The target is an NTP transferase domain-containing protein from Vagococcus, possibly just one domain of it.

Target sequence: MAVSLIIMAAGRSRRMNQNKLFLNYDGQTFIERALSLALSVTVEERILVINSADIQRLTIPDNMKIVINNQPEKGQSHSVSLGTKAAKGTGYLFLPIDQPLLTVTVLETIIEKASSTNIVMPEYKGSVSSPVYFGQRYRRELIGVKGETGGRSVRDAHSDHWLKVAITEEILQDIDTQEDYLRLIQ

Starting nanobody binder, numbered sequentially like the target: QVQLQESGGGLVQAGGSLRLSCAASGRTIKNYWVGWYRQAPGKERELVATISNYGSTGYADSVRGRFTIARDNAKNTVYLQMNSLNPEDTAVYYCNAESRIIIEGETDDYWGQGTQVTVSS

Predicted complex (target, then binder):
């Protein structure tokens, strides 16, 4: 099983006054935390999907492939398509930058349960969320996604192939608004 | 334009060794990320080994410790040394060169035609 870890960093920060990539938590920006997390996980391939303006502000590890999304206005689905097209692995793990409390353990548990036909995601207090793994069976669908939903439309169309990883701590929270961020850093 | 030609495949007994070569022409590959992939009959193509333009290497678990990827930029060639071969390594092996930075709308991803490796028991 060859997993491609795809870091989703080309999103627009429409509900915040500032670029989410560069929000600070515990001494690191969100993007720095995501890159560090990605380097700590054993995978065959690491891909960063990011826009041109943001990449110039970063130093990217040399063992990471970079996919430039020139059309971020097409929504999250475009980044999913581009990242999946670039992936050479037989399974695709999508890592968001707006879940700063994610751990290596969560990602490695997802990878351990991955197959060519399943979709693996964490569950906390009855809710599923990112990061989401898709087996190779879903490659064509992931490449063809449209709109703002990203990989969620593919995930939700195949609920009979879900495998959930139970999480008992609040480490999956996503930061979407200024209020979310203020709660995080206090 | 980059053209890639694989060579060095063939028939070998289990436990033996082969060295594959991926010779590039048209453009230097010194700024390209190069990978070896393989596809066995009835199976999907899988990544075997990678080497970045800076020399960092990666390996699939199934070949780690047995295969070594290396690049020689002066000869515009990337090698895959395959030791301790077993029948499960039987496949067509493909060389791929791509830019580390992929820009939407630009093609900078090239494949060779493949070389057959057959490992007999």
């Amino acid at each position: 099983m060859a997993v491609s870890l795809i870091i989703m960093a080309a999103g627009r920060s429409r509900r915040m006054n500032q670029n989410k990539l560069f929000l600070n938590y515990d001494g690191q920006t969100f993007i720095e935390r995501a890159l560090s997390l990605a380097l700590s996980v054993t995978v065959e391939e690491r891909i960063l999907v990011i826009n041109s303006a943001d990449i110039q502000r970063l130093t990217i590890p040399d063992n990471m492939k970079i996919v430039i999304n020139n059309q971020p206005e097409k929504g999250q689905s475009h980044s999913v398509s581009l990242g999946t097209k670039a992936a050479k692995g037989t399974g695709y793990l999508f890592l968001p930058i707006d879940q700063p409390l994610l751990t290596v353990t969560v990602l490695e548990t997802i990878i351990e349960k991955a197959s060519s036909t399943n979709i693996v995601m964490p569950e906390y207090k009855g809710s599923v969320s990112s990061p989401v793994y898709f087996g190779q069976r879903y490659r064509r669908e992931l490449i063809g996604v449209k709109g703002e939903t990203g990989g969620r439309s593919v995930r939700d169309a195949h609920s009979d192939h879900w495998l959930k990883v139970a999480i008992t701590e609040e480490i999956l929270q996503d930061i979407d608004t200024q209020e979310d961020y203020l709660r995080l850093i206090q | 334009q980059v053209q890639l030609q694989e060579s060095g495949g063939g028939l070998v007994q289990a436990g033996g060794s082969l060295r594959l070569s991926c010779a590039a022409s048209g453009r230097t590959i010194k700024n390209y990320w190069v990978g070896w992939y393989r596809q066995a009959p009835g199976k999907e193509r899988e990544l075997v080994a990678t080497i970045s333009n800076y020399g960092s290497t990666g390996y699939a678990d199934s070949v780690r410790g047995r295969f070594t990827i290396a690049r020689d930029n002066a000869k515009n060639t990337v090698y895959l040394q395959m030791n301790s071969l077993n029948p499960e390594d039987t496949a067509v092996y493909y060389c791929n060169a791509e830019s580390r930075i992929i820009i939407e709308g630009e093609t900078d991803d090239y494949w060779g035609q493949g070389t057959q490796v057959t490992v007999s028991s």

The structures here were all modeled, so every binding effect is a prediction and not a measurement.

## Trial 1: I103M+E104M

In the binder's CDR3, Ile103 rested against target Ile68, while Glu104 hydrogen-bonded to target Gln71 and His78 and touched Leu82. Against the starting parent sequence, I103M+E104M was a large predicted regression. No reliable pose emerged. Methionine cannot reproduce a carboxylate's hydrogen bonds, which may have mattered, but either swap could have been responsible.

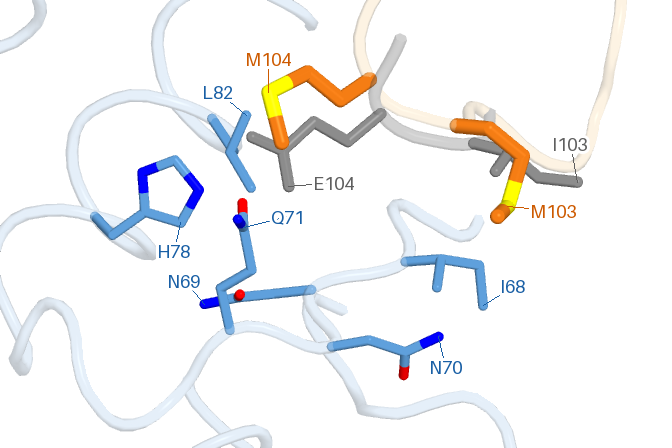
E104M and I103M near target Ile68, Gln71, His78 and Leu82, with old side chains gray, new ones orange and target residues blue. Only one of the repeated predictions is pictured each time, with dashes for its possible hydrogen bonds; the text follows the consensus of the predictions, so the two can differ.

## Trial 2: I102V+D109E

CDR3 Ile102 lay against target Lys65 and Val67 and paired its backbone with Ile66 and Ile68. Binder Asp109 formed a salt bridge with target Lys88. With I102V+D109E, modeled binding improved, and this became the parent sequence. Both new residues kept the same partners, so the contacts did not explain the gain. Valine suits an extended backbone, and glutamate's extra reach may have eased the salt bridge.

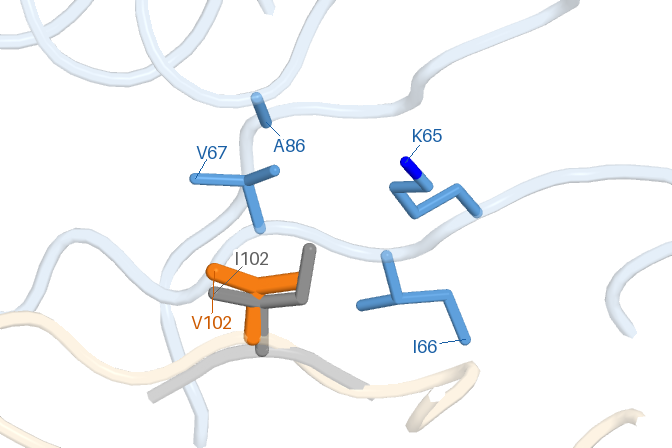
I102V beside target Lys65, Ile66 and Val67.

## Trial 3: S56H+E104I

CDR2 Ser56 hydrogen-bonded to target Asp62. Binder Glu104 now bonded to target His78, touched Leu82 and formed a salt bridge with Lys85. For S56H+E104I, predicted binding was lower. His56 kept the hydrogen bond, but Ile104 offered only nonpolar contact with target Leu82, Lys85 and Ala86, probably a poor trade for glutamate's polar interactions.

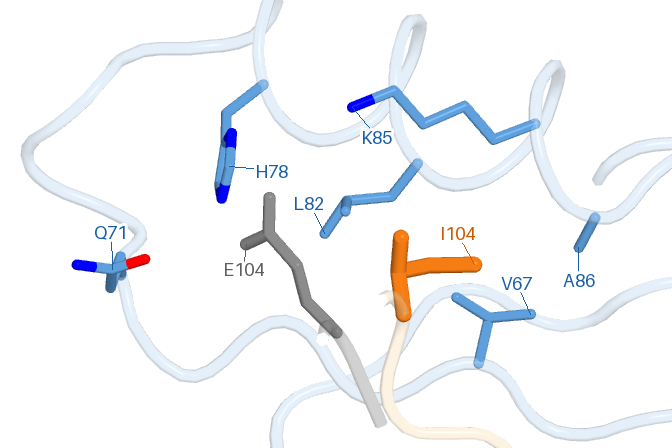
E104I among target His78, Leu82, Lys85 and Ala86.

## Trial 4: S56I+R100K

Alongside the bond from binder Ser56 to target Asp62, CDR3 Arg100 hydrogen-bonded to the target backbone at Ile60, Pro61 and Met64, and paired its own backbone with Ile66. The S56I+R100K mutant showed diminished computed binding. Ile56 touched Asp62 without bonding, and Lys100 held only Ile66. Lysine preserves the charge, but probably could not span several carbonyls as arginine's broad guanidinium group does.

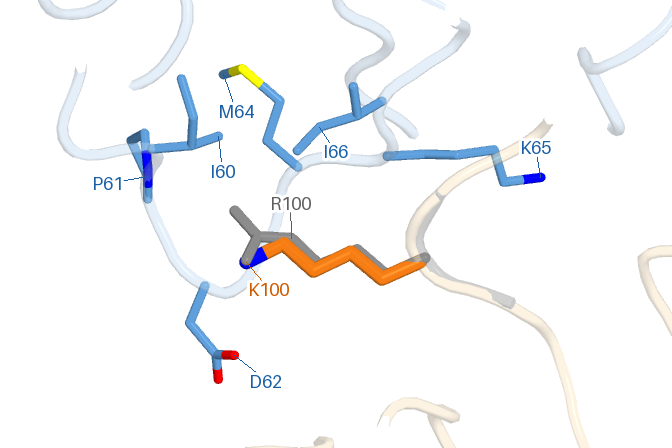
R100K near target Ile60, Pro61, Met64 and Ile66.

## Trial 5: W33N+Y54G

CDR1 Trp33 covered target Asn63, Met64 and Lys65 and hydrogen-bonded to the Asp62 backbone. CDR2 Tyr54 leaned on that same Asp62. After W33N+Y54G, predicted binding was about the same, and the parent sequence stayed. Asn33 made no lasting contact and Gly54 only grazed Asp62. The rings may have contributed little, or the two effects may have canceled.

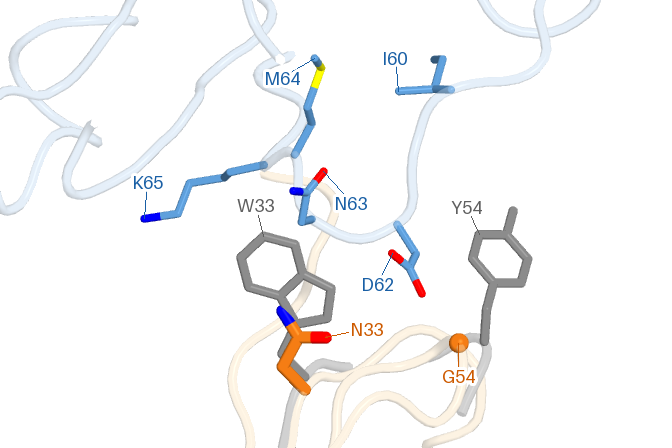
W33N and Y54G by the target stretch from Asp62 to Lys65.

## Trial 6: S99H+E104S

CDR3 Ser99 had no regular target partner, whereas binder Glu104 engaged target His78, Leu82 and Lys85. S99H+E104S was a predicted step back from the parent sequence. His99 found no partner either, and Ser104 merely brushed target Ile68. Serine is polar, but was likely too short, and lacked the charge, to replace glutamate.

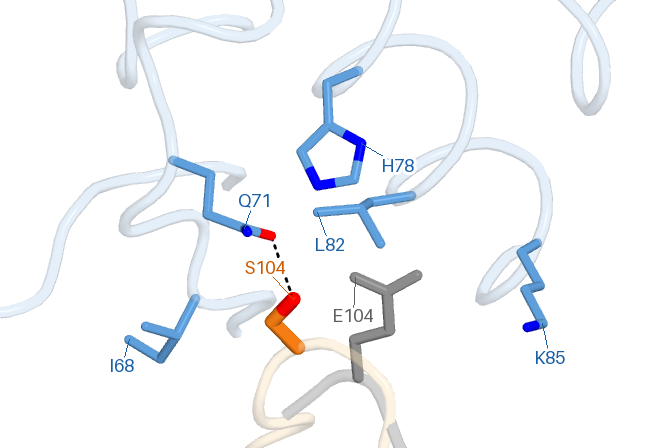
E104S near target Ile68, His78, Leu82 and Lys85.

## Trial 7: W33Q+S52H+S99E+I103W

Binder Trp33 lay across target residues 62 to 65, CDR2 Ser52 hydrogen-bonded to target Asp62, binder Ser99 was free of steady contacts, and binder Ile103 touched target Ile68. Taking on W33Q+S52H+S99E+I103W brought a large loss of modeled binding. The complex had no dependable pose, so the damage could not be traced to any one swap.

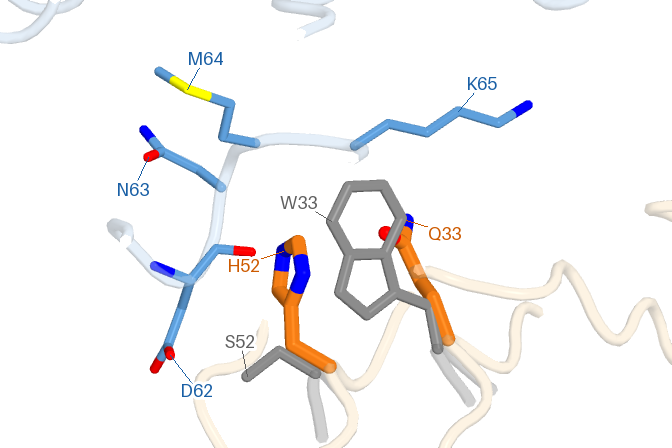
W33Q and S52H near target Asp62, Asn63, Met64 and Lys65.

## Trial 8: R100H+I103K

Binder Arg100 gripped the target backbone at Ile60, Pro61 and Met64, and binder Ile103 sat on target Ile68. For R100H+I103K, predicted binding was much lower, with no trustworthy pose. Histidine lacks arginine's reach, and lysine brings a charge to a greasy contact, so both were plausible causes.

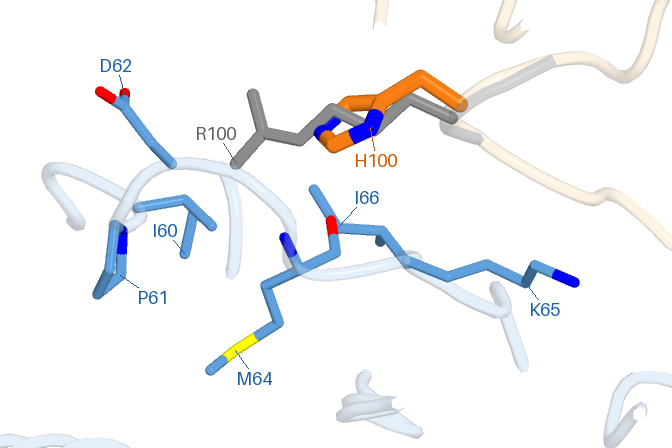
R100H by target Ile60, Pro61, Met64 and Ile66.

## Trial 9: Y54H+R100G

Binder Tyr54 contacted target Asp62, within the loop whose backbone binder Arg100 held. In the Y54H+R100G mutant, computed binding was greatly diminished. The model could not place the binder with confidence. Glycine removes every side-chain hydrogen bond and may have loosened CDR3, although His54 could also have contributed.

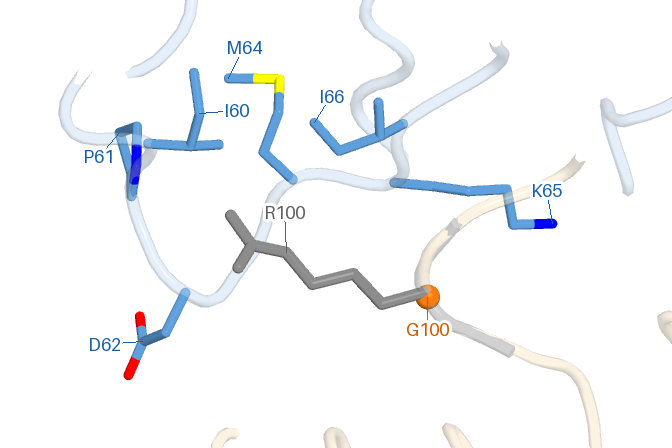
R100G beside target Ile60, Pro61, Met64 and Ile66.

## Trial 10: W33M+E98W

Binder Trp33 covered target Asn63 through Lys65, and CDR3 Glu98 formed salt bridges with target Lys65 and Lys88. The change W33M+E98W led to a predicted decline. Neither new residue held a steady contact. Since trial 5 had tolerated losing Trp33, removing the acid between the lysines was the likelier cause.

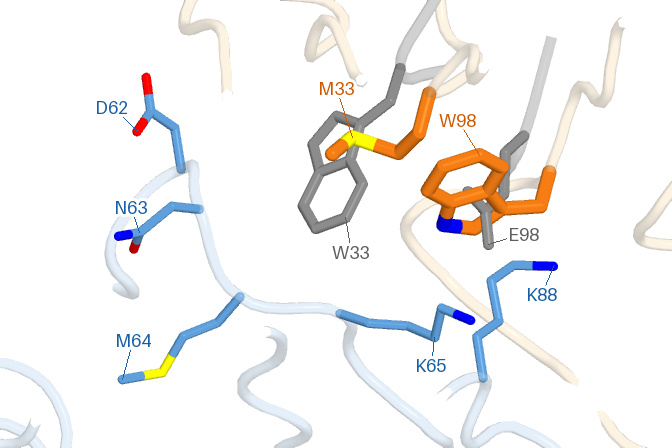
W33M and E98W near target Asn63, Met64, Lys65 and Lys88.

## Trial 11: Y54F+R100T

The parent sequence had Tyr54 against target Asp62 and Arg100 bonded to the surrounding loop's backbone. Y54F+R100T came out as a predicted regression. Phe54 touched target Pro61 as well as Asp62, while Thr100 retained only the backbone pairing with target Ile66. As with lysine, the lost bonds to target Ile60, Pro61 and Met64 were the likely cost.

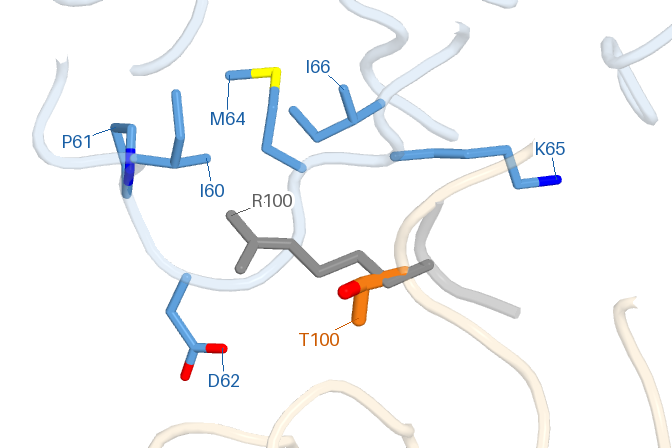
R100T near target Ile60, Pro61, Met64 and Ile66.

## Trial 12: W33L+S52W

Binder Trp33 lay over target residues 62 to 65, and binder Ser52 hydrogen-bonded to target Asp62. With W33L+S52W, modeled binding improved, giving a new parent sequence.

Leu33 only skimmed target Lys65, while Trp52 spread across Asp62, Asn63, Met64 and Lys65. In effect, the tryptophan had moved from CDR1 to CDR2. Binder Tyr54, Gly55 and Ser56 also gained backbone hydrogen bonds to target Asp62, though binder Ile101 and Val102 lost some packing. The smaller residue at 33 may have made room for Trp52 and let CDR2 settle around the aspartate.

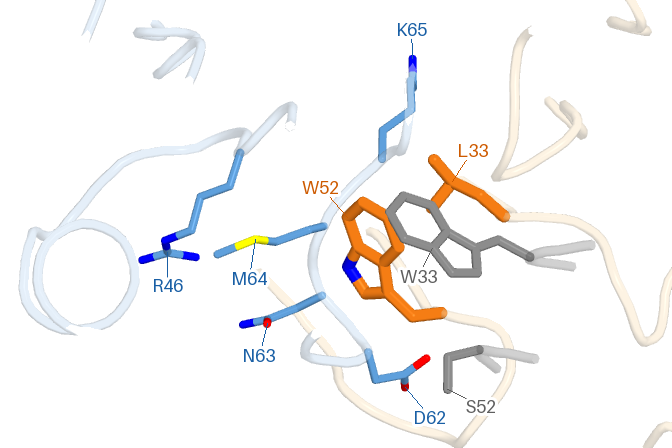
S52W and W33L against target Asp62, Asn63, Met64 and Lys65.

## Trial 13: Y54H+E109K

Binder Tyr54 now touched target Asp62 and bonded to it through its backbone, while binder Glu109 paired with target Lys88. For Y54H+E109K, predicted binding was far lower. Lys109 had no steady partner, His54 moved to target Asn63, and binder Trp52, Gly55 and Ser56 lost contacts with Asp62. Placing a positive charge near Lys88 may have displaced the binder, though the histidine's share was unresolved.

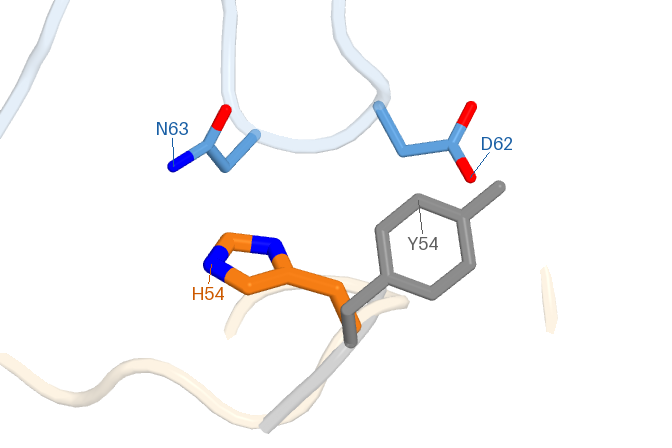
Y54H near target Asp62 and Asn63, with the old binder superimposed on the new pose.

## Trial 14: G55D+S56L+E98D+I103V

Binder Gly55 and Ser56 hydrogen-bonded to target Asp62, binder Glu98 bridged target Lys65 and Lys88, and binder Ile103 touched target Ile68. The G55D+S56L+E98D+I103V mutant had sharply diminished computed binding. Asp98 and Val103 preserved those contacts, but Asp55 had no stable partner, Leu56 moved to target Asn63, and binder Trp52 and Tyr54 lost interactions with Asp62. That pointed toward CDR2, where the new acid may have repelled Asp62 and leucine lacked serine's hydroxyl.

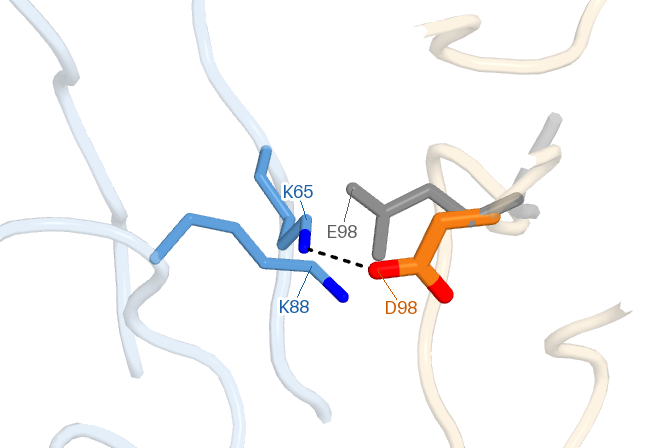
E98D with target Lys65 and Lys88.

## Trial 15: Y54G+G105Y

Binder Tyr54 met target Asp62 with both ring and backbone, while CDR3 Gly105 scarcely reached target Leu82. After Y54G+G105Y, the predicted outcome was an improvement, and both swaps entered the parent sequence.

Gly54 kept the backbone bond. Tyr105 lay along the target helix at His78, Ser81, Leu82 and Lys85 and hydrogen-bonded to Ser81. Covering this largely unused surface probably drove the gain, although the tyrosine was never tested alone.

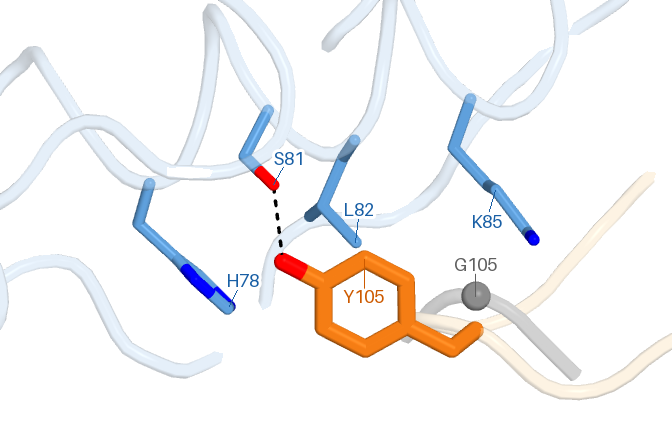
G105Y against target His78, Ser81, Leu82 and Lys85.

## Trial 16: G54L+I101S

Binder Gly54 bonded to target Asp62 through its backbone, and CDR3 Ile101 rested on target Ile66. G54L+I101S was a large predicted regression. Leu54 kept the bond and added packing, but Ser101 hardly touched Ile66. The pose shifted, and binder Ile103 came off target Ile68. A small polar residue probably served this hydrophobic strand poorly, though leucine may also have strained the CDR2 turn.

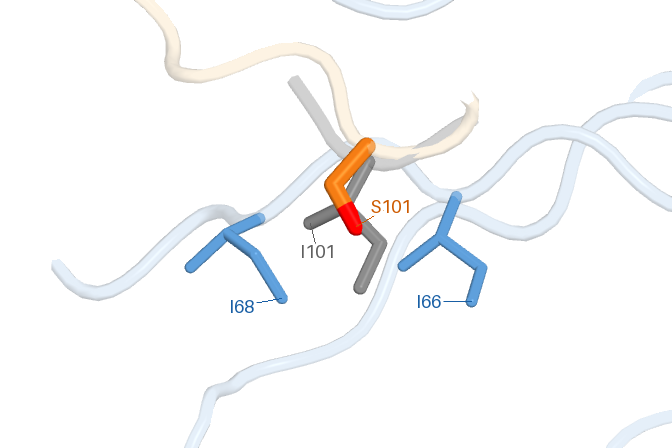
I101S near target Ile66 and Ile68.

## Trial 17: K30S+Y32L+N53S+I101Y

CDR1 Lys30 and Tyr32 had no lasting target contacts, CDR2 Asn53 grazed target Asp62, and binder Ile101 sat on target Ile66. Adopting K30S+Y32L+N53S+I101Y improved modeled binding, and all were carried forward. Ser30, Leu32 and Ser53 remained peripheral. Tyr101 kept target Ile66 and reached on to Ile55, while binder Val102 regained target Lys65. The wider hydrophobic contact was the likeliest explanation, though indirect effects from the other swaps remained possible.

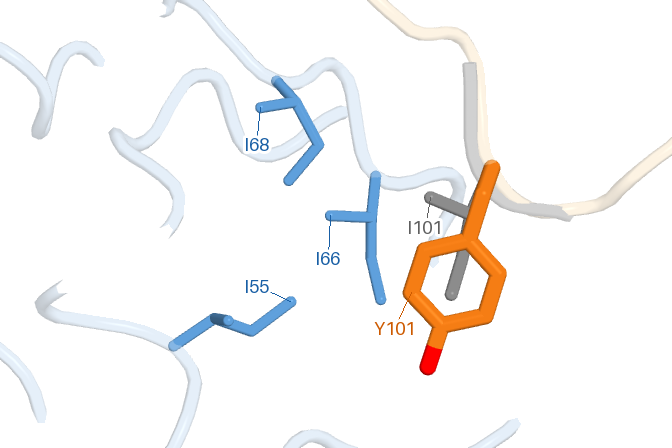
I101Y among target Ile55, Ile66 and Ile68.

## What the predictions favor

The trial 17 design was the best overall, with a confidently modeled interface and far better predicted binding than the start. It carried K30S+Y32L+W33L+S52W+N53S+Y54G+I101Y+I102V+G105Y+D109E.

Final sequence: QVQLQESGGGLVQAGGSLRLSCAASGRTISNLLVGWYRQAPGKERELVATIWSGGSTGYADSVRGRFTIARDNAKNTVYLQMNSLNPEDTAVYYCNAESRYVIEYETDEYWGQGTQVTVSS

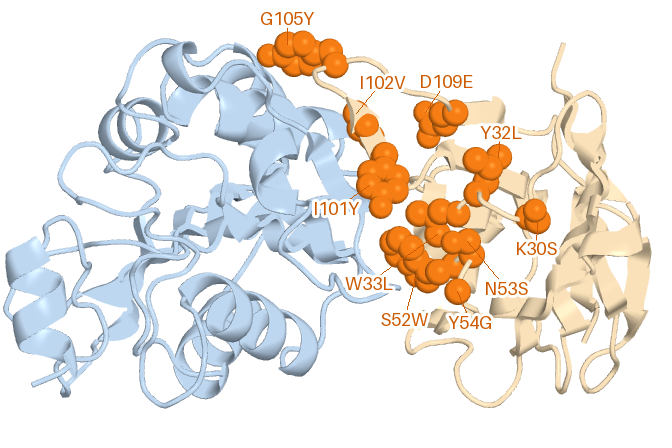
The final complex, with the target pale blue, the binder pale orange and side chains that differ from the start as orange spheres.

Because swaps always came in groups, the preferences at single positions are inferences. The predictions favor a CDR3 that pairs its backbone with the target strand at Ile66 and Ile68, with Tyr101, Val102 and Ile103 supplying nonpolar cover. They favor binder Arg100 for reaching the target loop's backbone, and binder Glu104 for the polar site at target Gln71 and His78. Every variant that replaced Arg100, Ile103 or Glu104 fared worse.

Around that core, they favor tyrosine at binder 105 against the target helix, and acids at binder 98 and 109 facing target Lys65 and Lys88. In CDR2, they favor Trp52 over target residues 62 to 65, paired with a smaller residue at binder 33, and a compact Gly54, Gly55, Ser56 turn hydrogen-bonding to target Asp62. They argue against an acid or bulky residue at binder 55 and 56, a positive charge facing target Lys88, and a small polar side chain over target Ile66.